The target was protein archease from the TACK group.

Target sequence: MVSMTGGYRFLPHTADIKVEAWGSDLEEAFKYAGIAFSDIIVDVSKVKKKLSREFDADGGDIQELLYNFIERLILFVDLENIIFSDFNIDMKKASTYILNCTAYGDYIDPDIHGYKTLVKAITYHEMEIIEMPEKILIRYVVDI

Starting nanobody (VHH), numbered sequentially along the chain: EVQLVESGGGLVQAGGSLRLSCVASGITVEDHRIAWYRQPPGNERDWVATIWKSYINYADSVKGRFTVSRDNAKNTLYLQMNSLEPEDTATYYCWDMNAIIWGQGTLVTVSS

The structures and all effects on binding described here came from a prediction model and are presumably reasonable estimates, but none was measured.

The M97A variant, altered in CDR3, far outperformed the starting design in silico and became the best design so far. Methionine had rested against target loop residue Y115 and hydrogen-bonded to it through its own backbone, whereas alanine kept only the packing. Binder R33 meanwhile left target L118 and gained a hydrogen bond to the backbone of target V77. A shorter side chain may have let the binder settle more favorably.

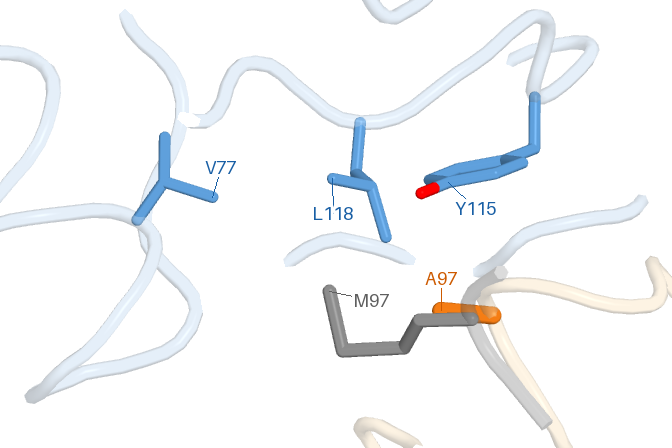
M97A is shown with target V77, Y115 and L118, with the old side chain in gray, the new one in orange and target residues in blue. Dashes in these pictures mark polar contacts in a single prediction; the text counts only contacts that most of the models share.

A97V underperformed the M97A design by a wide margin in silico. Alanine had fitted against target Y115, but with valine the complex could not be modelled reliably. Valine branches at the β-carbon, and bulk so near the backbone may have been hard to accommodate.

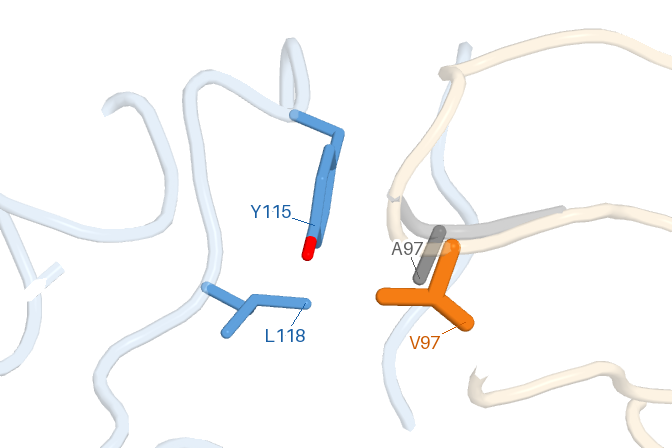
A97V is shown near target Y115 and L118, with the variant laid onto the earlier design's pose.

The combination T50S/N57V/W95Y/A97M also underperformed in silico. In CDR2, position 50 made no lasting contact as either residue, while V57 stayed against target L79 but lacked the asparagine's hydrogen bond to its backbone. Y95 touched target P110 and Y115, as tryptophan had. The restored M97 regained its backbone hydrogen bond to target Y115 and reached target L118, as did binder R33. Undoing M97A plausibly contributed to the decline, though its share was not isolated.

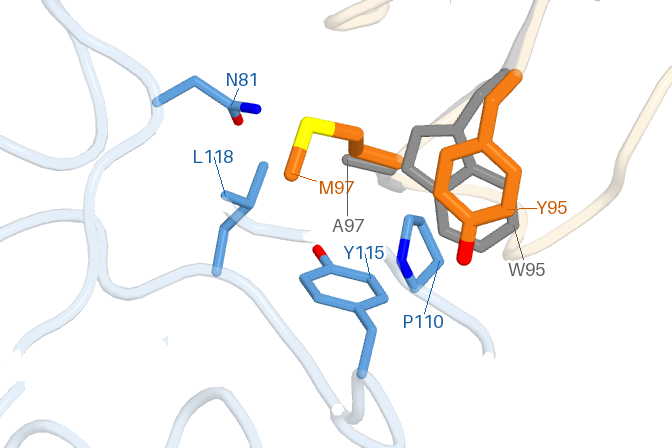
A97M and W95Y are shown with target N81, P110, Y115 and L118.

With A97I, the binder greatly underperformed the M97A design in silico. The alanine's contact with target Y115 gave way to an uncertain binding mode. Since isoleucine is β-branched like valine, and the long, unbranched methionine had still docked, shape probably mattered more here than size alone.

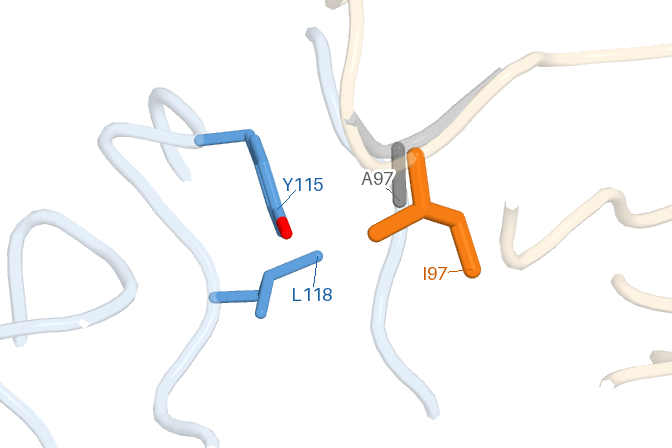
A97I is superimposed on the earlier design's pose beside target Y115 and L118.

T50I/Y55E/N57T/N98P underperformed severely in silico and yielded no dependable complex. Binder Y55 and N57 had both contacted target L79, N98 had grazed target L118, and T50 had had no steady partner. Glutamate may have been repelled by the acidic helix containing target D78 and E80, or proline may have distorted CDR3, but the mutations could not be judged separately.

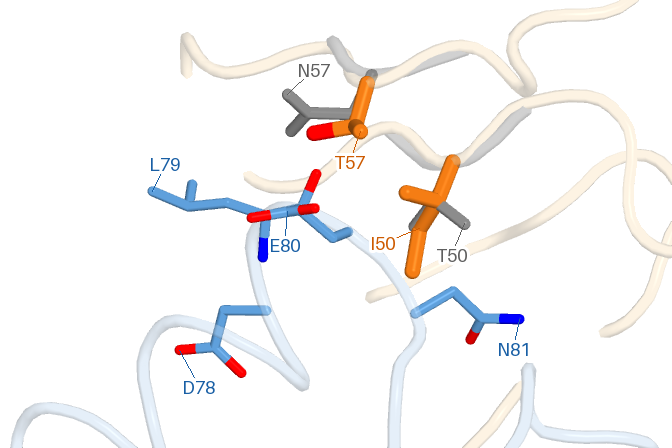
N57T and T50I, laid onto the earlier design's pose, are shown with target D78, L79, E80 and N81.

In silico, W95L/A97S strongly underperformed the best design so far, and its placement on the target was uncertain. W95 had spanned target P110 and Y115, with A97 also against the latter. Leucine lacks the broad aromatic face that suits proline and tyrosine rings, a possible cause, although the serine could also have contributed.

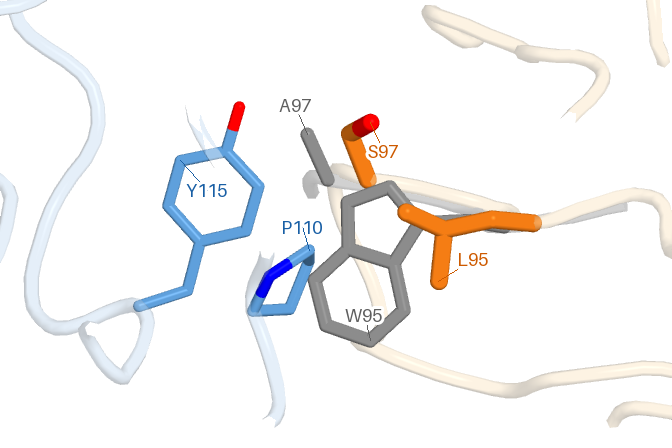
W95L and A97S are shown with target P110 and Y115.

The CDR1 mutation R33M underperformed heavily in silico. Arginine had lain against target V77 and D78, hydrogen-bonding to the backbone of the first and forming a salt bridge with the second. Uncharged methionine can reproduce neither polar interaction, and the model found no convincing pose, suggesting that the charge pair helped anchor the binder.

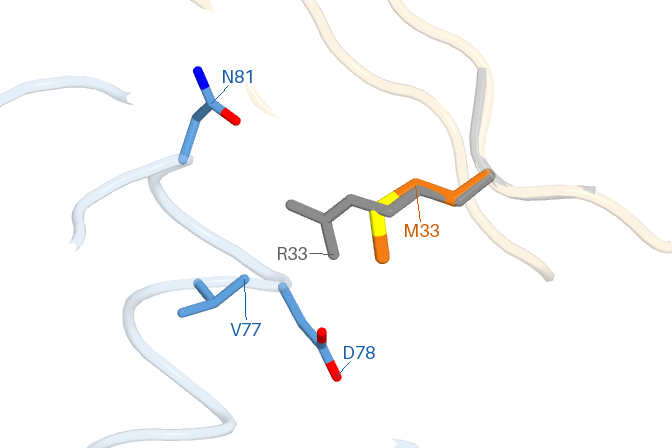
R33M is overlaid on the earlier design's pose with target V77, D78 and N81.

T28I/W52L underperformed the M97A design in silico. Position 28 had no persistent target contact before or after, and L52 in CDR2 lay against target D78 just as W52 had. The contacts therefore offered no clear explanation.

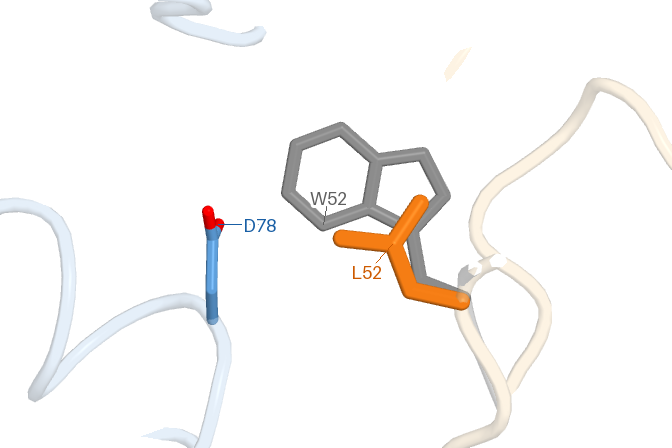
W52L is shown beside target D78.

R33K/N57Y outperformed the M97A design in silico and replaced it as the best design so far. Lysine preserved the salt bridge to target D78 and exchanged the contacts with target V77 for packing against target L118. Y57 remained against target L79 without the asparagine's backbone hydrogen bond. Both lost hydrogen bonds were thus apparently dispensable, though neither mutation could be credited alone.

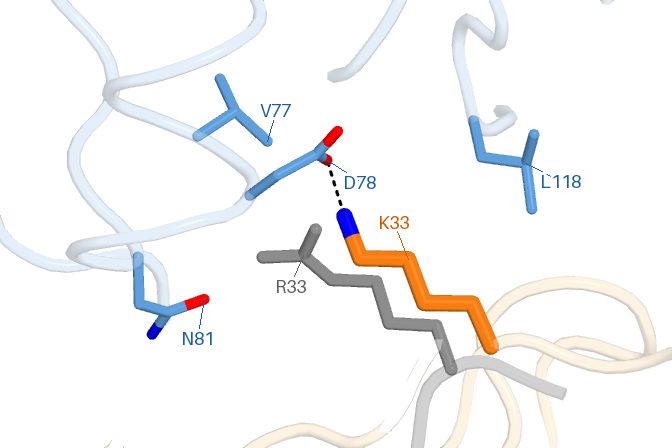
R33K is shown with target V77, D78, N81 and L118.

Made on this new background, K33R/W52E/A97S/N98S underperformed sharply in silico, with no trustworthy docking arrangement. K33 had engaged target D78 and L118, A97 had met target Y115, and W52 and N98 had made only marginal contacts. Arginine had been tolerated at position 33 before, so suspicion fell more on the other mutations, including a glutamate introduced near the like-charged target D78.

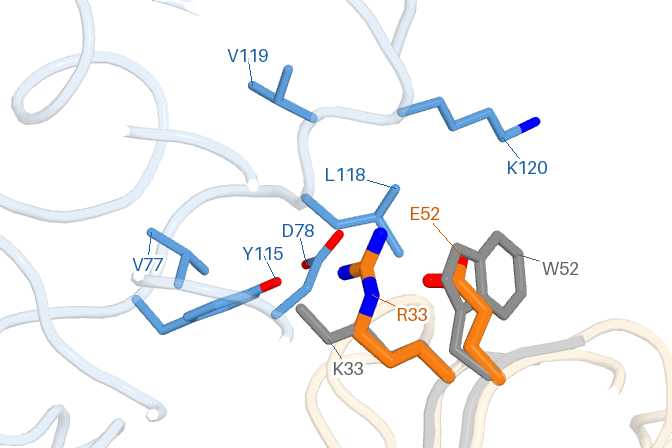
K33R and W52E, placed on the earlier design's pose, are shown with target V77, D78, Y115, L118, V119 and K120.

D31R/I100K greatly underperformed the best design so far in silico. Position 31 remained without a stable partner. In CDR3, I100 had packed against target Y115, whereas K100 hydrogen-bonded to the backbone of target Y115 and K116. These bonds may have been poor compensation for losing a hydrophobic contact and bringing a positive charge near a target lysine, although an effect of D31R was not excluded.

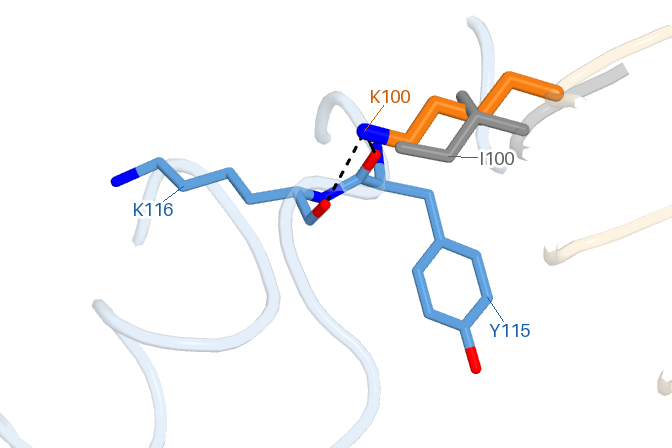
I100K is shown with target Y115 and K116.

For K33R/T50I/Y57G/W95Y, the result was again a large underperformance in silico, and no pose was well supported. The mutations altered the residues facing target D78, L79, P110 and Y115. R33 and Y95 had each appeared in docked designs, which pointed tentatively to the other two: glycine removed the side chain that met target L79, and isoleucine added bulk at position 50.

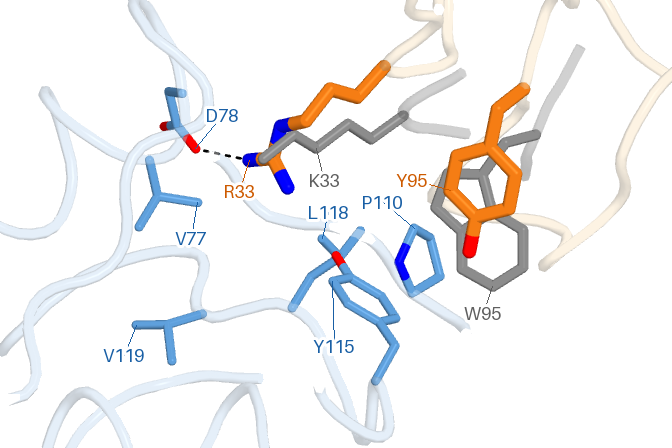
K33R and W95Y are shown with target V77, D78, P110, Y115, L118 and V119.

The W52Y/Y55R/Y57V/A97N variant outperformed R33K/N57Y in silico and was carried forward. Y55 had lacked a steady contact in that design, but R55 formed a salt bridge with target D78 and lay along target L79, which V57 also touched. N97, small and not β-branched, kept the packing against target Y115 and added a hydrogen bond to it. Y52 only brushed target K120, where tryptophan had brushed both it and target D78. The new polar interactions were plausible sources of the gain, but neither was tested alone.

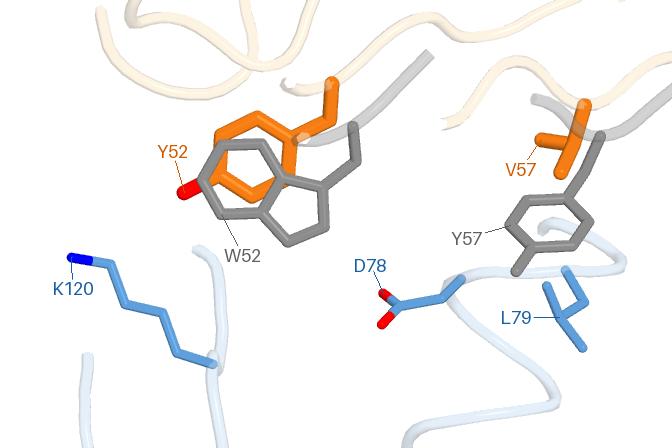
Y57V and W52Y are shown with target D78, L79 and K120.

N98Y/I100V underperformed the new best design by a large margin in silico. Where N98 had only skimmed target L118, Y98 packed against it and target K120, and V100 retained the contact with target Y115. Binder E44 also reached target I112, and N97 gained a backbone hydrogen bond to target Y115. These added contacts did not account for the decline.

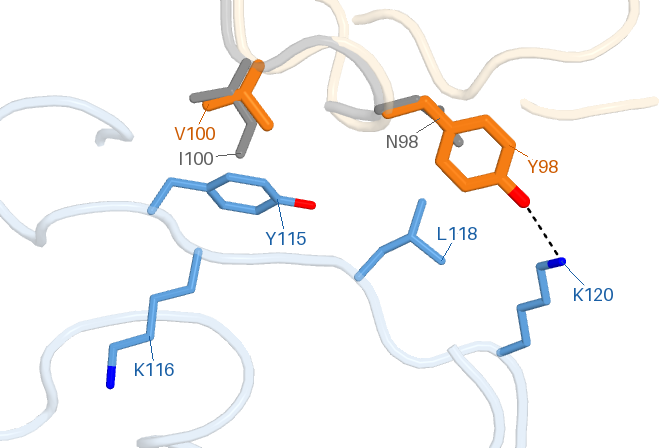
I100V and N98Y are shown with target Y115, K116, L118 and K120.

Y52A/I100L performed about as well in silico as the best design so far, which was retained. Alanine gave up the faint contact with target K120, while leucine kept the packing against target Y115 and extended it to target K116. Unless the two effects cancelled, the ring at position 52 contributed little and leucine was an adequate substitute for isoleucine.

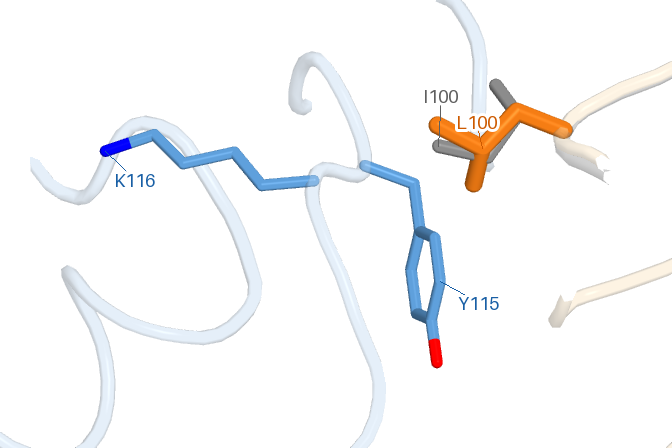
I100L is shown with target Y115 and K116.

On its own, V57Y strongly underperformed in silico. Valine had contacted target L79, and tyrosine reached target D78 as well. Y57 had belonged to an earlier improved design, so the penalty appeared to depend on its neighbors. With R55 now engaging the same two target residues, the ring may have competed for space.

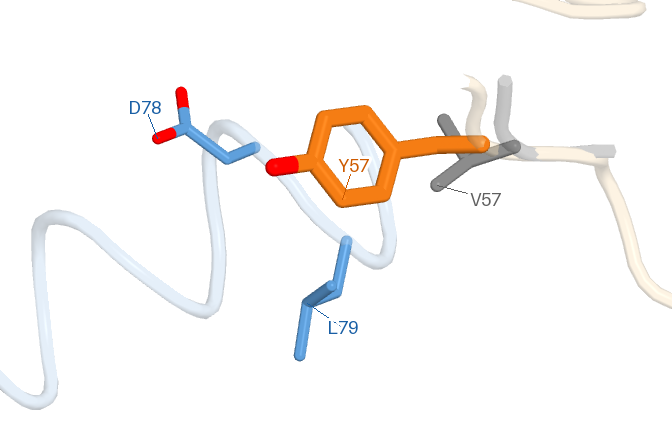
V57Y is shown with target D78 and L79.

The single mutation Y52R far underperformed the best design so far in silico. Like tyrosine, arginine only grazed target K120, and although it also approached target D78, it formed no salt bridge. An unpaired positive charge near target K120, with binder K33 and R55 already serving the aspartate, may have been unfavorable.

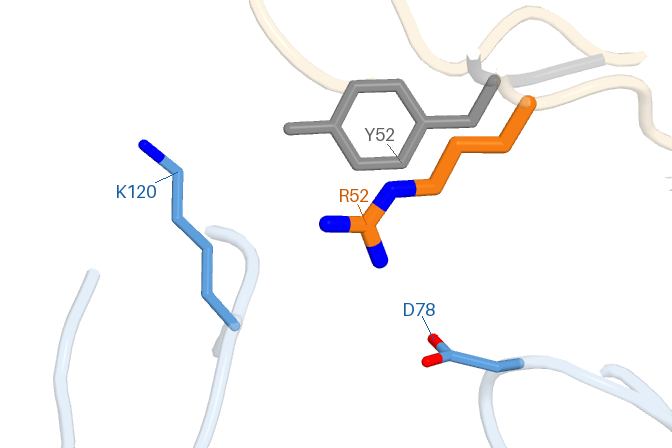
Y52R is shown with target D78 and K120.

Y52K/R55Q underperformed in silico. Q55 lost the salt bridge to target D78 and kept only a faint contact with target L79. K52 left target K120 and came near target D78 without replacing that bridge, and binder K33 lost its packing against target L118. The result was consistent with a useful role for R55, although the lysine may have carried its own cost.

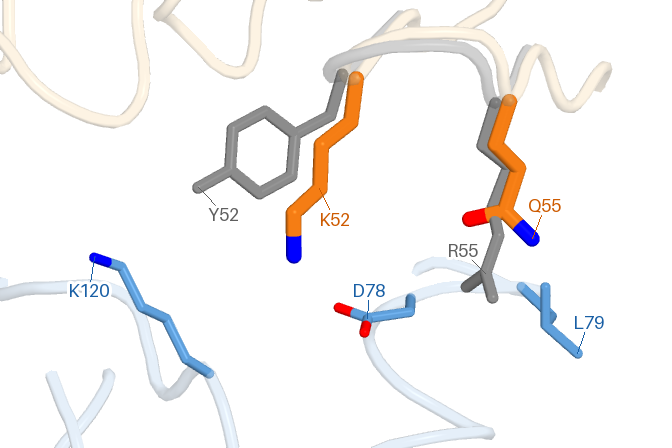
R55Q and Y52K are shown with target D78, L79 and K120.

The best design overall was the W52Y/Y55R/Y57V/A97N variant, which differed from the starting nanobody by R33K/W52Y/Y55R/N57V/M97N. It far outperformed that nanobody in silico, and its interface was predicted with confidence.

Final sequence: EVQLVESGGGLVQAGGSLRLSCVASGITVEDHKIAWYRQPPGNERDWVATIYKSRIVYADSVKGRFTVSRDNAKNTLYLQMNSLEPEDTATYYCWDNNAIIWGQGTLVTVSS

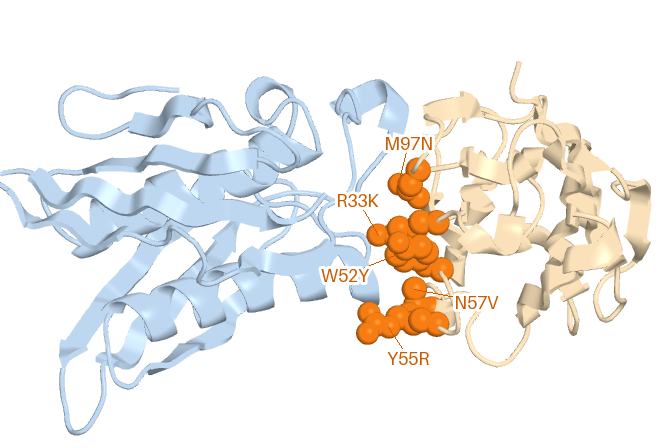
The whole final complex is shown with the target in pale blue, the binder in pale orange and the side chains that differ from the start as orange spheres.

Taken together, the predictions favored a binder that engaged two patches of archease. At the helix bearing target D78 and L79, they favored a positive residue at binder position 33, joined in the best design by arginine at 55, with a compact valine at 57 alongside. At target P110 and Y115, they favored a broad aromatic residue at 95, alanine or asparagine at 97, and isoleucine or leucine at 100.

Framework residues supplied the rest of the modelled interface and were never varied. Binder E44 and R45 formed salt bridges with target K50 and D111, respectively. Binder Y37 hydrogen-bonded to target N81 and the I108 backbone, W47 lay against target E80 and N81, and W102 covered target P110 and D111, hydrogen-bonding to the latter.

The predictions disfavored β-branching at binder position 97, loss of the charge at 33, arginine at 52, and tyrosine at 57 in the design carrying R55. Less certainly, because other mutations accompanied them, they also disfavored glutamate at 52 or 55, isoleucine at 50, lysine at 100 and replacement of N98. Additional contacts alone were a poor guide to predicted binding.